# Nanobody mutations against a VRR-NUC domain-containing protein

The target was a VRR-NUC domain-containing protein from Candidatus Marsarchaeota.

Target sequence: MSNYTKGRAREYRVKKKLEEEGALWVVRSYGSHGLFDLTAVFPDGTRLIQVKKDYMSPKERRKLEAFARRLRAKNISVEVWFTSPRLRVERFRGSP

Starting nanobody, numbered sequentially along the chain: EVQLVESGGGLVQAGGSLRLSCVASGITISSHTLAWYRQPPGNERDWVATIGGSSTTYADSVKGRFTVSRDNAKNTLYLQMNSLEPEDTATYYCWDIKYIIWGQGTLVTVSS

In silico complex, binder last:
């Protein structure tokens, strides 16, 4: 399986999990300069999501942190989902 | 180029109504998930409502008072705000969830 195809599979896995958690819509994002992979709309808010296997570089992390501080919104969260070894989520400052 | 332009804000007395507009260019809004959010003076931005496909969702604080709609022929998203309260005072922003872009905002001031 190519790296591109593996990346799409990880996004699909995260999408399915978000739907199981109650997302009304999960769409692929074309966010500012490709910052997010998915946007998930819930009855009580919106999550902006970057999907990673198991690692995020310090540079990428700083970009997400800066975006979250600039956004500063209730009920809109900036999240990174890691898929390996198991699904886990990190939320960034400036999002609930 | 994708642009969203909000308008329709102004000063209104408590109990009054306003309709905000968000005119989109560079996208066809009928195929996008769109949202309204607001920023009260000196506070964080707060989600108001989202419309995508046939589904619309609202924050609890506005449910029953605000209605999101769109006019596909005019490529325009609307926010109808009824029974306005001083706590609704904010700059209102239109947001395209898919492209993660927003407009410059339109100010709504609700006086008691």
């Amino acid at each position: 399986m190519s790296n591109y195809t593996k990346g799409r599979a990880r996004e699909y896995r995260v999408k399915k999990k978000l739907e199981e958690e109650g997302a009304l819509w999960v769409v692929r994002s074309y966010g500012s300069h490709g910052l997010f992979d998915l946007t998930a709309v819930f009855p009580d808010g919106t999550r902006l999501i970057q999907v990673k296997k198991d690692y995020m570089s310090p540079k990428e992390r700083r970009k997400l942190e800066a975006f979250a501080r600039r956004l500063r919104a209730k009920n809109i969260s900036v999240e990174v989902w890691f898929t390996s070894p198991r699904l886990r989520v990190e939320r960034f400052r400036g999002s609930p | 180029e994708v642009q969203l332009v909000e308008s329709g804000g102004g000063l209104v007395q408590a109990g009054g109504s306003l309709r905000l507009s968000c005119v989109a260019s560079g996208i066809t809004i009928s195929s996008h998930t769109l949202a309204w959010y607001r920023q009260p003076p000196g506070n964080e931005r707060d989600w108001v409502a989202t419309i995508g496909g046939s589904s619309t969702t609202y924050a609890d604080s506005v449910k029953g008072r605000f209605t999101v709609s769109r006019d596909n022929a005019k490529n325009t998203l609307y926010l109808q705000m009824n029974s306005l309260e001083p706590e609704d005072t904010a700059t209102y922003y239109c947001w395209d969830i898919k492209y993660i872009i927003w407009g410059q905002g339109t100010l709504v001031t609700v006086s008691s």

All structures and binding effects described here were predicted by computation, and none was measured.

## Round 1: Thr33Lys/Tyr99Ser

The first mutations were Thr33Lys in CDR1 and Tyr99Ser in CDR3. The old residues had no assignable contacts, because the starting nanobody could not be placed reliably on the target. The variant ranked worse and was discarded. Its placement was also uncertain, leaving the decline unexplained.

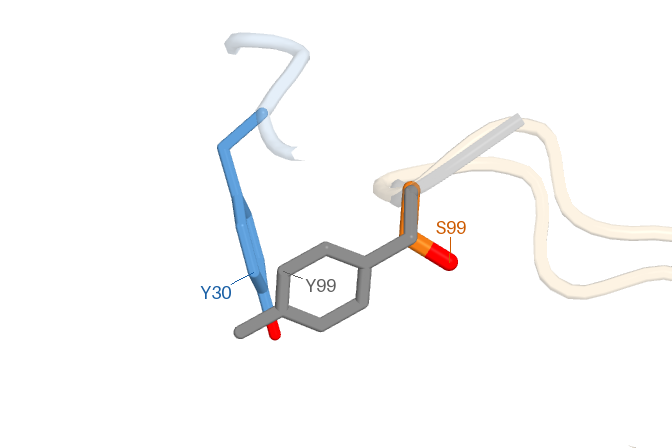
Tyr99Ser and target Tyr30, with the old side chain gray, the new one orange and the target blue. Here and below, any dashes link polar atoms that lie close in one sampled model; some don't hold up in repeat predictions, and the text doesn't count them.

## Round 2: Tyr99Asn/Ile100Val

Both mutations shrank CDR3 residues whose partners were unknown. Predicted affinity was lower, so the parent sequence stayed. No dependable complex emerged to show why.

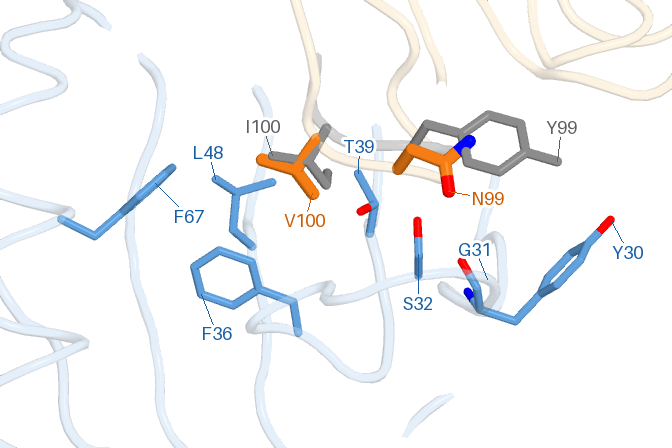
Tyr99Asn/Ile100Val with target residues including Tyr30, Phe36 and Leu48.

## Round 3: Gly52Leu/Ser55Tyr

Two small CDR2 residues, again without known partners, became bulkier. The ranking hardly moved, and the pair was not kept. Leu52 lay against target Leu24 and Trp25, and Tyr55 against that same leucine, but these contacts brought no clear advantage.

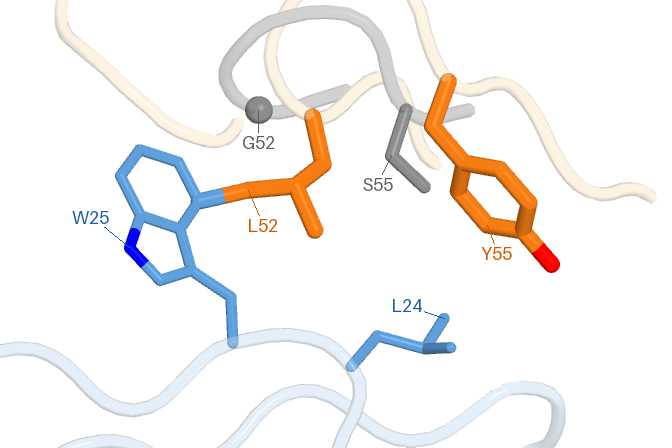
Gly52Leu/Ser55Tyr with target Leu24 and Trp25.

## Round 4: Ile97Trp

Tryptophan replaced a CDR3 isoleucine that had no established contacts. By the model, this variant was less likely to bind, and it was dropped. Its position on the target remained unresolved, so no contact accounted for the result.

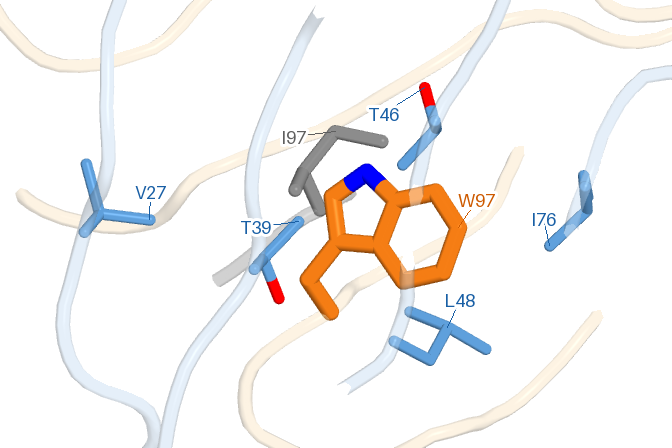
Ile97Trp with target residues including Thr39, Thr46 and Leu48.

## Round 5: Thr50Ala/Ile97Asn

CDR2 Thr50 became alanine and CDR3 Ile97 became asparagine, neither having had a defined partner. The variant ranked better and became the parent sequence.

The nanobody now had a credible placement. Asn97 rested against the target's strand residues Thr39 and Val41, with a backbone hydrogen bond to Thr39, while Ala50 only grazed target Trp25. A polar side chain may have suited the threonine-bearing surface, although this round could not separate the two mutations.

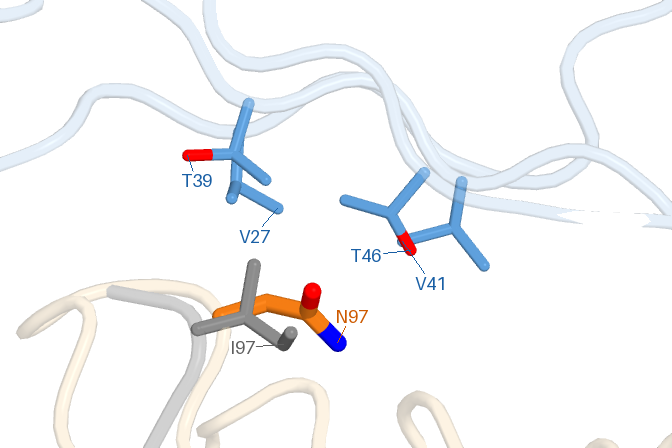
Ile97Asn with target Val27, Thr39, Val41 and Thr46.

## Round 6: Ser55Trp/Ile100Glu

Ser55, which brushed target Trp25, became tryptophan. Ile100, which sat against target Phe36 and Leu48, became glutamate. Predicted affinity was far lower, and the pair was rejected. The complex was no longer well defined. Burying a charge against nonpolar residues was a plausible cause, though the bulky tryptophan could also have contributed.

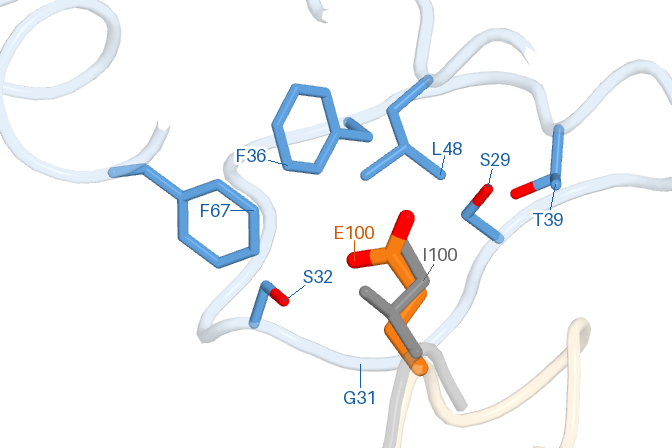
Ile100Glu, overlaid on the parent's pose, with target residues including Phe36, Leu48 and Phe67.

## Round 7: Asn97His/Tyr99Ser

These CDR3 mutations replaced Asn97, the partner of target Thr39 and Val41, and Tyr99, which leaned on target Tyr30. Predicted affinity was about the same, and the parent sequence was retained.

His97 preserved the asparagine's contacts and added a hydrogen bond to target Thr46, while Ser99 still reached target Tyr30. Elsewhere, binder Trp95 lost target Ile76, and binder Lys98 traded packing with target Tyr30 for Val27. Gains and losses may have balanced.

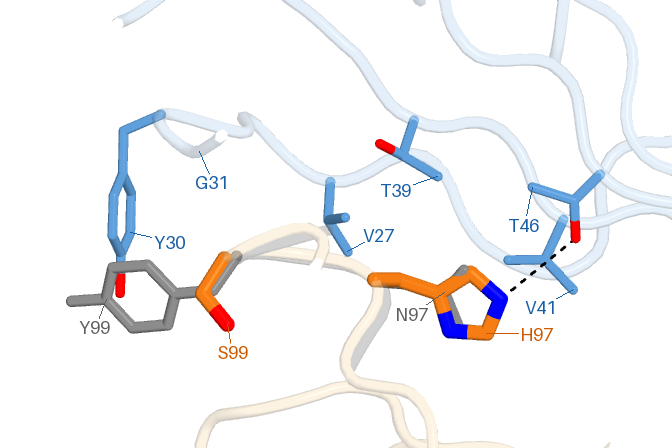
Asn97His/Tyr99Ser with target residues including Tyr30, Thr39, Val41 and Thr46.

## Round 8: Asn97Val/Lys98Asp

Valine replaced Asn97 beside target Thr39 and Val41. Aspartate replaced Lys98, which lay along target Tyr30 and shared a backbone-to-backbone hydrogen bond with it. The variant ranked worse and was set aside. It could not be placed with confidence. Lost polarity at position 97, or a shorter, oppositely charged side chain at 98, might have been responsible.

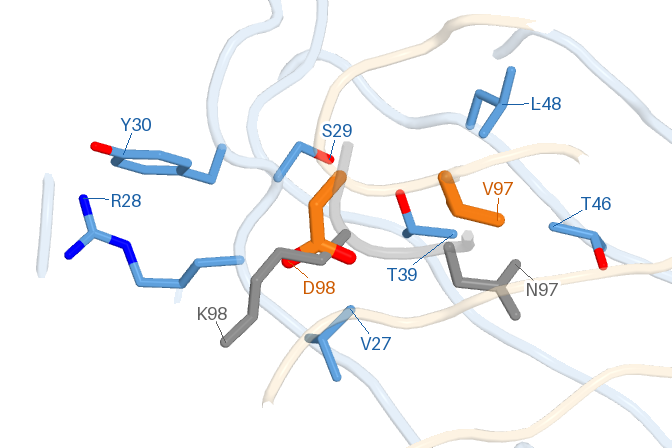
Asn97Val/Lys98Asp with target residues including Arg28, Tyr30, Thr39 and Thr46.

## Round 9: Gly52Glu/Ser55Val

Gly52 and Ser55, both in faint contact with target Trp25, became glutamate and valine. The model made this variant much less likely to bind, and it went no further. No reliable complex remained. Since larger residues had been tolerated here on the starting sequence in round 3, charge beside a nonpolar patch seemed a likelier cause than size alone.

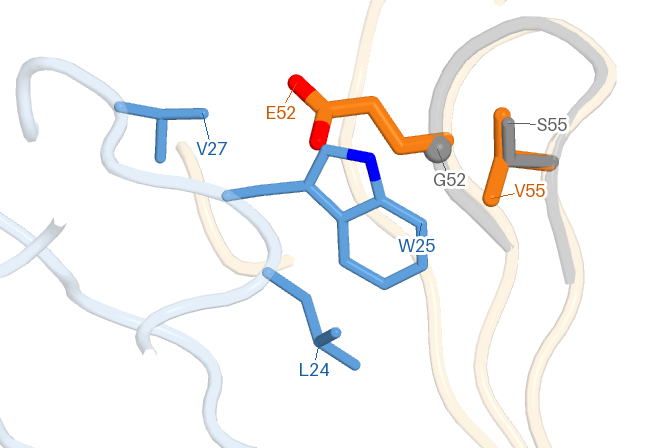
Gly52Glu/Ser55Val, overlaid on the parent's pose, with target Leu24, Trp25 and Val27.

## Round 10: Thr33Trp

CDR1 Thr33, whose only partner was target Trp25, became tryptophan. Predicted affinity was far higher, and this variant became the parent sequence.

Trp33 spanned the target's Leu24, Trp25 and Val41, probably covering this hydrophobic strand surface as a small threonine could not. Its surroundings adjusted too. Binder Thr57 left target Leu24 and Trp25 and hydrogen-bonded to the backbone of target Pro43. Binder His32 met target Trp25, binder Trp47 met target Asp44, and binder Asn97 stopped packing against target Thr39.

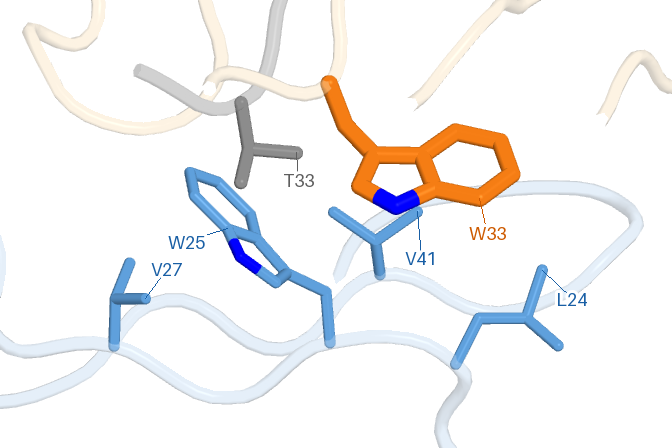
Thr33Trp with target Leu24, Trp25, Val27 and Val41.

## Round 11: His32Thr/Ala50Thr

CDR1 His32, resting on target Trp25, became threonine. Ala50, which had no consistent partner, reverted to threonine. The pair ranked better and was carried forward into the parent sequence.

Thr32 only skimmed target Trp25, Thr50 lightly touched target Val41, and binder Lys98 lost contact with target Val27. These small shifts did not explain the gain, and neither mutation could be credited alone.

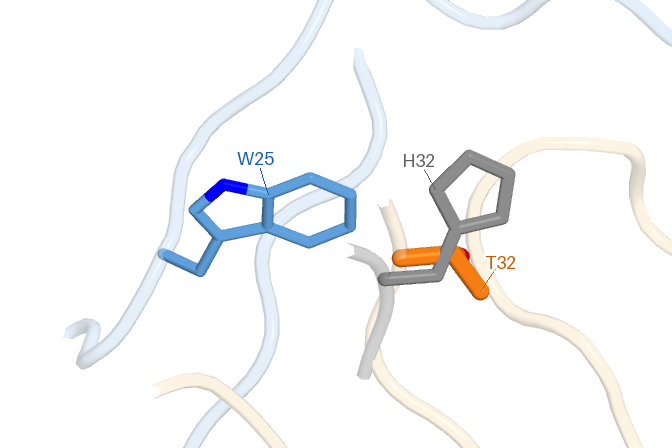
His32Thr with target Trp25.

## Round 12: Thr50Ile/Tyr99Leu

Aliphatic residues replaced Thr50, at the edge of target Val41, and Tyr99, against target Tyr30. The variant ranked far worse and was discarded. Its placement became uncertain. Serine at position 99 had been accommodated in round 7, so losing the aromatic ring was not a sufficient explanation. Isoleucine crowding or a poor leucine fit remained possible.

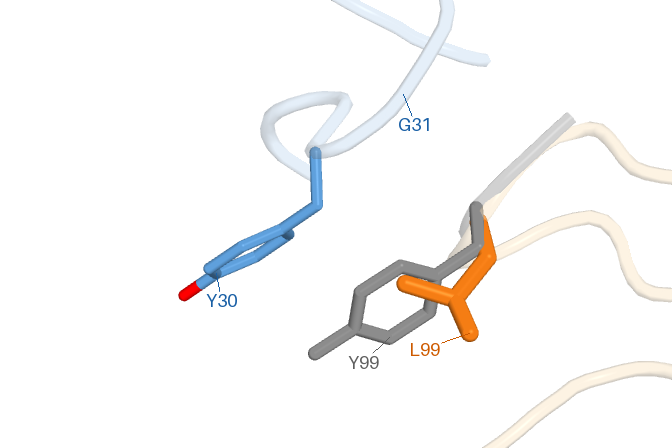
Tyr99Leu, overlaid on the parent's pose, with target Tyr30 and Gly31.

## Round 13: Trp33Lys

Lysine replaced the tryptophan that covered target Leu24, Trp25 and Val41. Predicted affinity fell steeply, so Trp33 stayed. The model found no dependable complex, presumably because a flexible, charged chain was a poor substitute for a broad ring on this nonpolar surface.

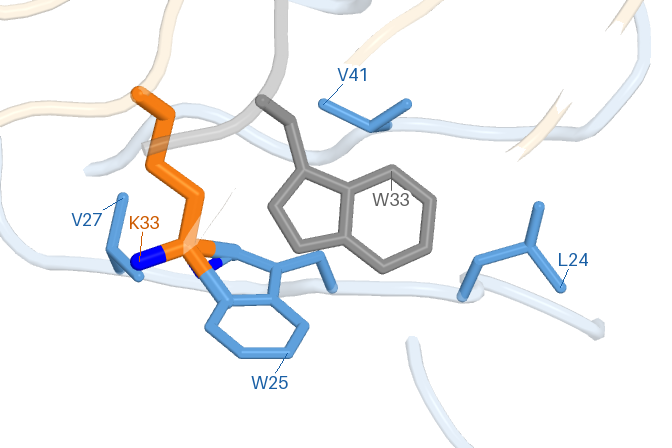
Trp33Lys with target Leu24, Trp25, Val27 and Val41.

## Round 14: Trp33Thr

The same tryptophan, spanning target Leu24, Trp25 and Val41, was returned to threonine. By the model, binding became much less likely, and the parent sequence was unchanged.

Thr33 reached only target Trp25. Binder Thr57 lost its hold on target Pro43, and binder Lys98 lost target Trp25. New contacts from binder Ser55 to target Trp25 and from binder Asn97 to target Thr39 did not compensate. This mirrored round 10, suggesting that the ring both covered the patch and positioned nearby loops.

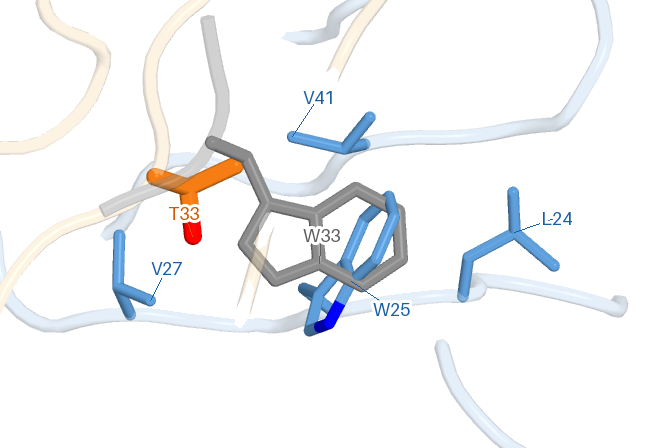
Trp33Thr with target Leu24, Trp25, Val27 and Val41.

## Round 15: Thr32Met/Thr57Pro

Methionine replaced Thr32, which grazed target Trp25. Proline replaced CDR2 Thr57, which touched target Pro43 and hydrogen-bonded to its backbone. The variant ranked worse and was not adopted.

Met32 found no steady partner, although binder Lys98 regained target Val27. Pro57 still touched target Pro43, but the hydrogen bond was gone, as proline has no donor group. That loss may have contributed to the decline.

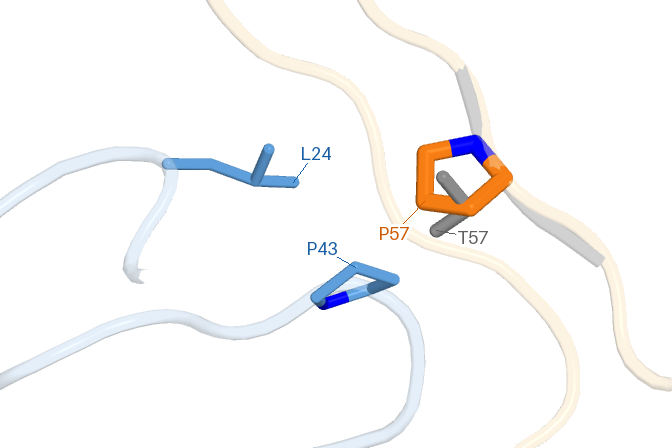
Thr57Pro with target Leu24 and Pro43.

## Round 16: Lys98Glu/Ile100Pro

Glutamate replaced Lys98, which lay against target Trp25 and Tyr30 and bonded to the tyrosine's backbone. Proline replaced Ile100, the partner of target Phe36 and Leu48. Predicted affinity was much lower, and the pair was rejected. The nanobody lost its defined placement, perhaps through the charge reversal, proline's constraint on CDR3, or both.

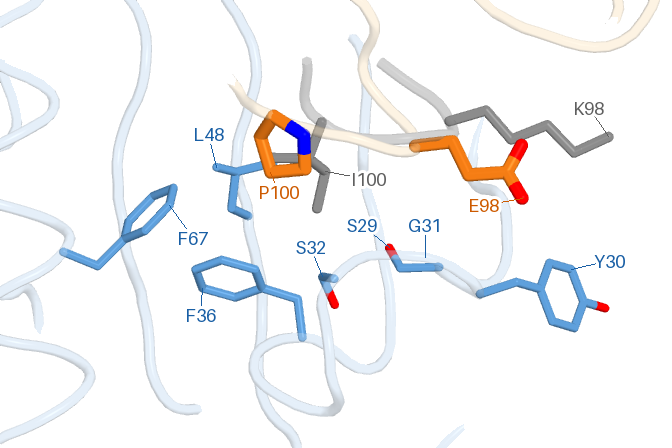
Lys98Glu/Ile100Pro with target residues including Tyr30, Phe36 and Leu48.

## The resulting design

The best design was the parent sequence from round 11. It differed from the start by His32Thr/Thr33Trp/Ile97Asn, ranked far better, and had a confidently predicted interface.

Final sequence: EVQLVESGGGLVQAGGSLRLSCVASGITISSTWLAWYRQPPGNERDWVATIGGSSTTYADSVKGRFTVSRDNAKNTLYLQMNSLEPEDTATYYCWDNKYIIWGQGTLVTVSS

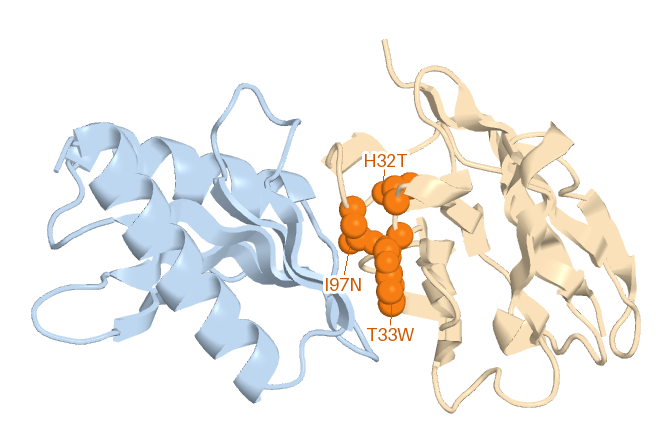
The whole final complex, with the target pale blue, the binder pale orange and the side chains that differ from the start as orange spheres.

## What the predictions favored

Above all, the predictions favored tryptophan at binder position 33, covering target Leu24, Trp25 and Val41. Threonine and lysine were both far poorer there.

At binder position 97, they leaned toward a polar residue, asparagine or histidine, with hydrogen bonds to target Thr39 and Thr46. Binder Lys98 and Tyr99 engaged target Tyr30, hydrophobic Ile100 met target Phe36 and Leu48, and Thr57 donated a hydrogen bond to the backbone of target Pro43. The evidence for these preferences came mostly from paired mutations, as did that for threonine at binder positions 32 and 50.

Unmutated binder residues completed the modelled interface, so their roles were untested. Tyr37, Trp95 and Trp102 gathered around target Ile76. The framework stretch from Glu44 to Trp47 ran along the target loop from Arg72 to Asn75, with backbone hydrogen bonds and a salt bridge between binder Asp46 and target Lys74.

The predictions disfavored variants with acidic residues at binder positions 52, 98 or 100, proline at 57 or 100, and tryptophan or valine at 97, although only the tryptophan was tested alone. They favored matching each side chain to its patch, with a broad ring over the hydrophobic strands and polar groups beside the target's threonines.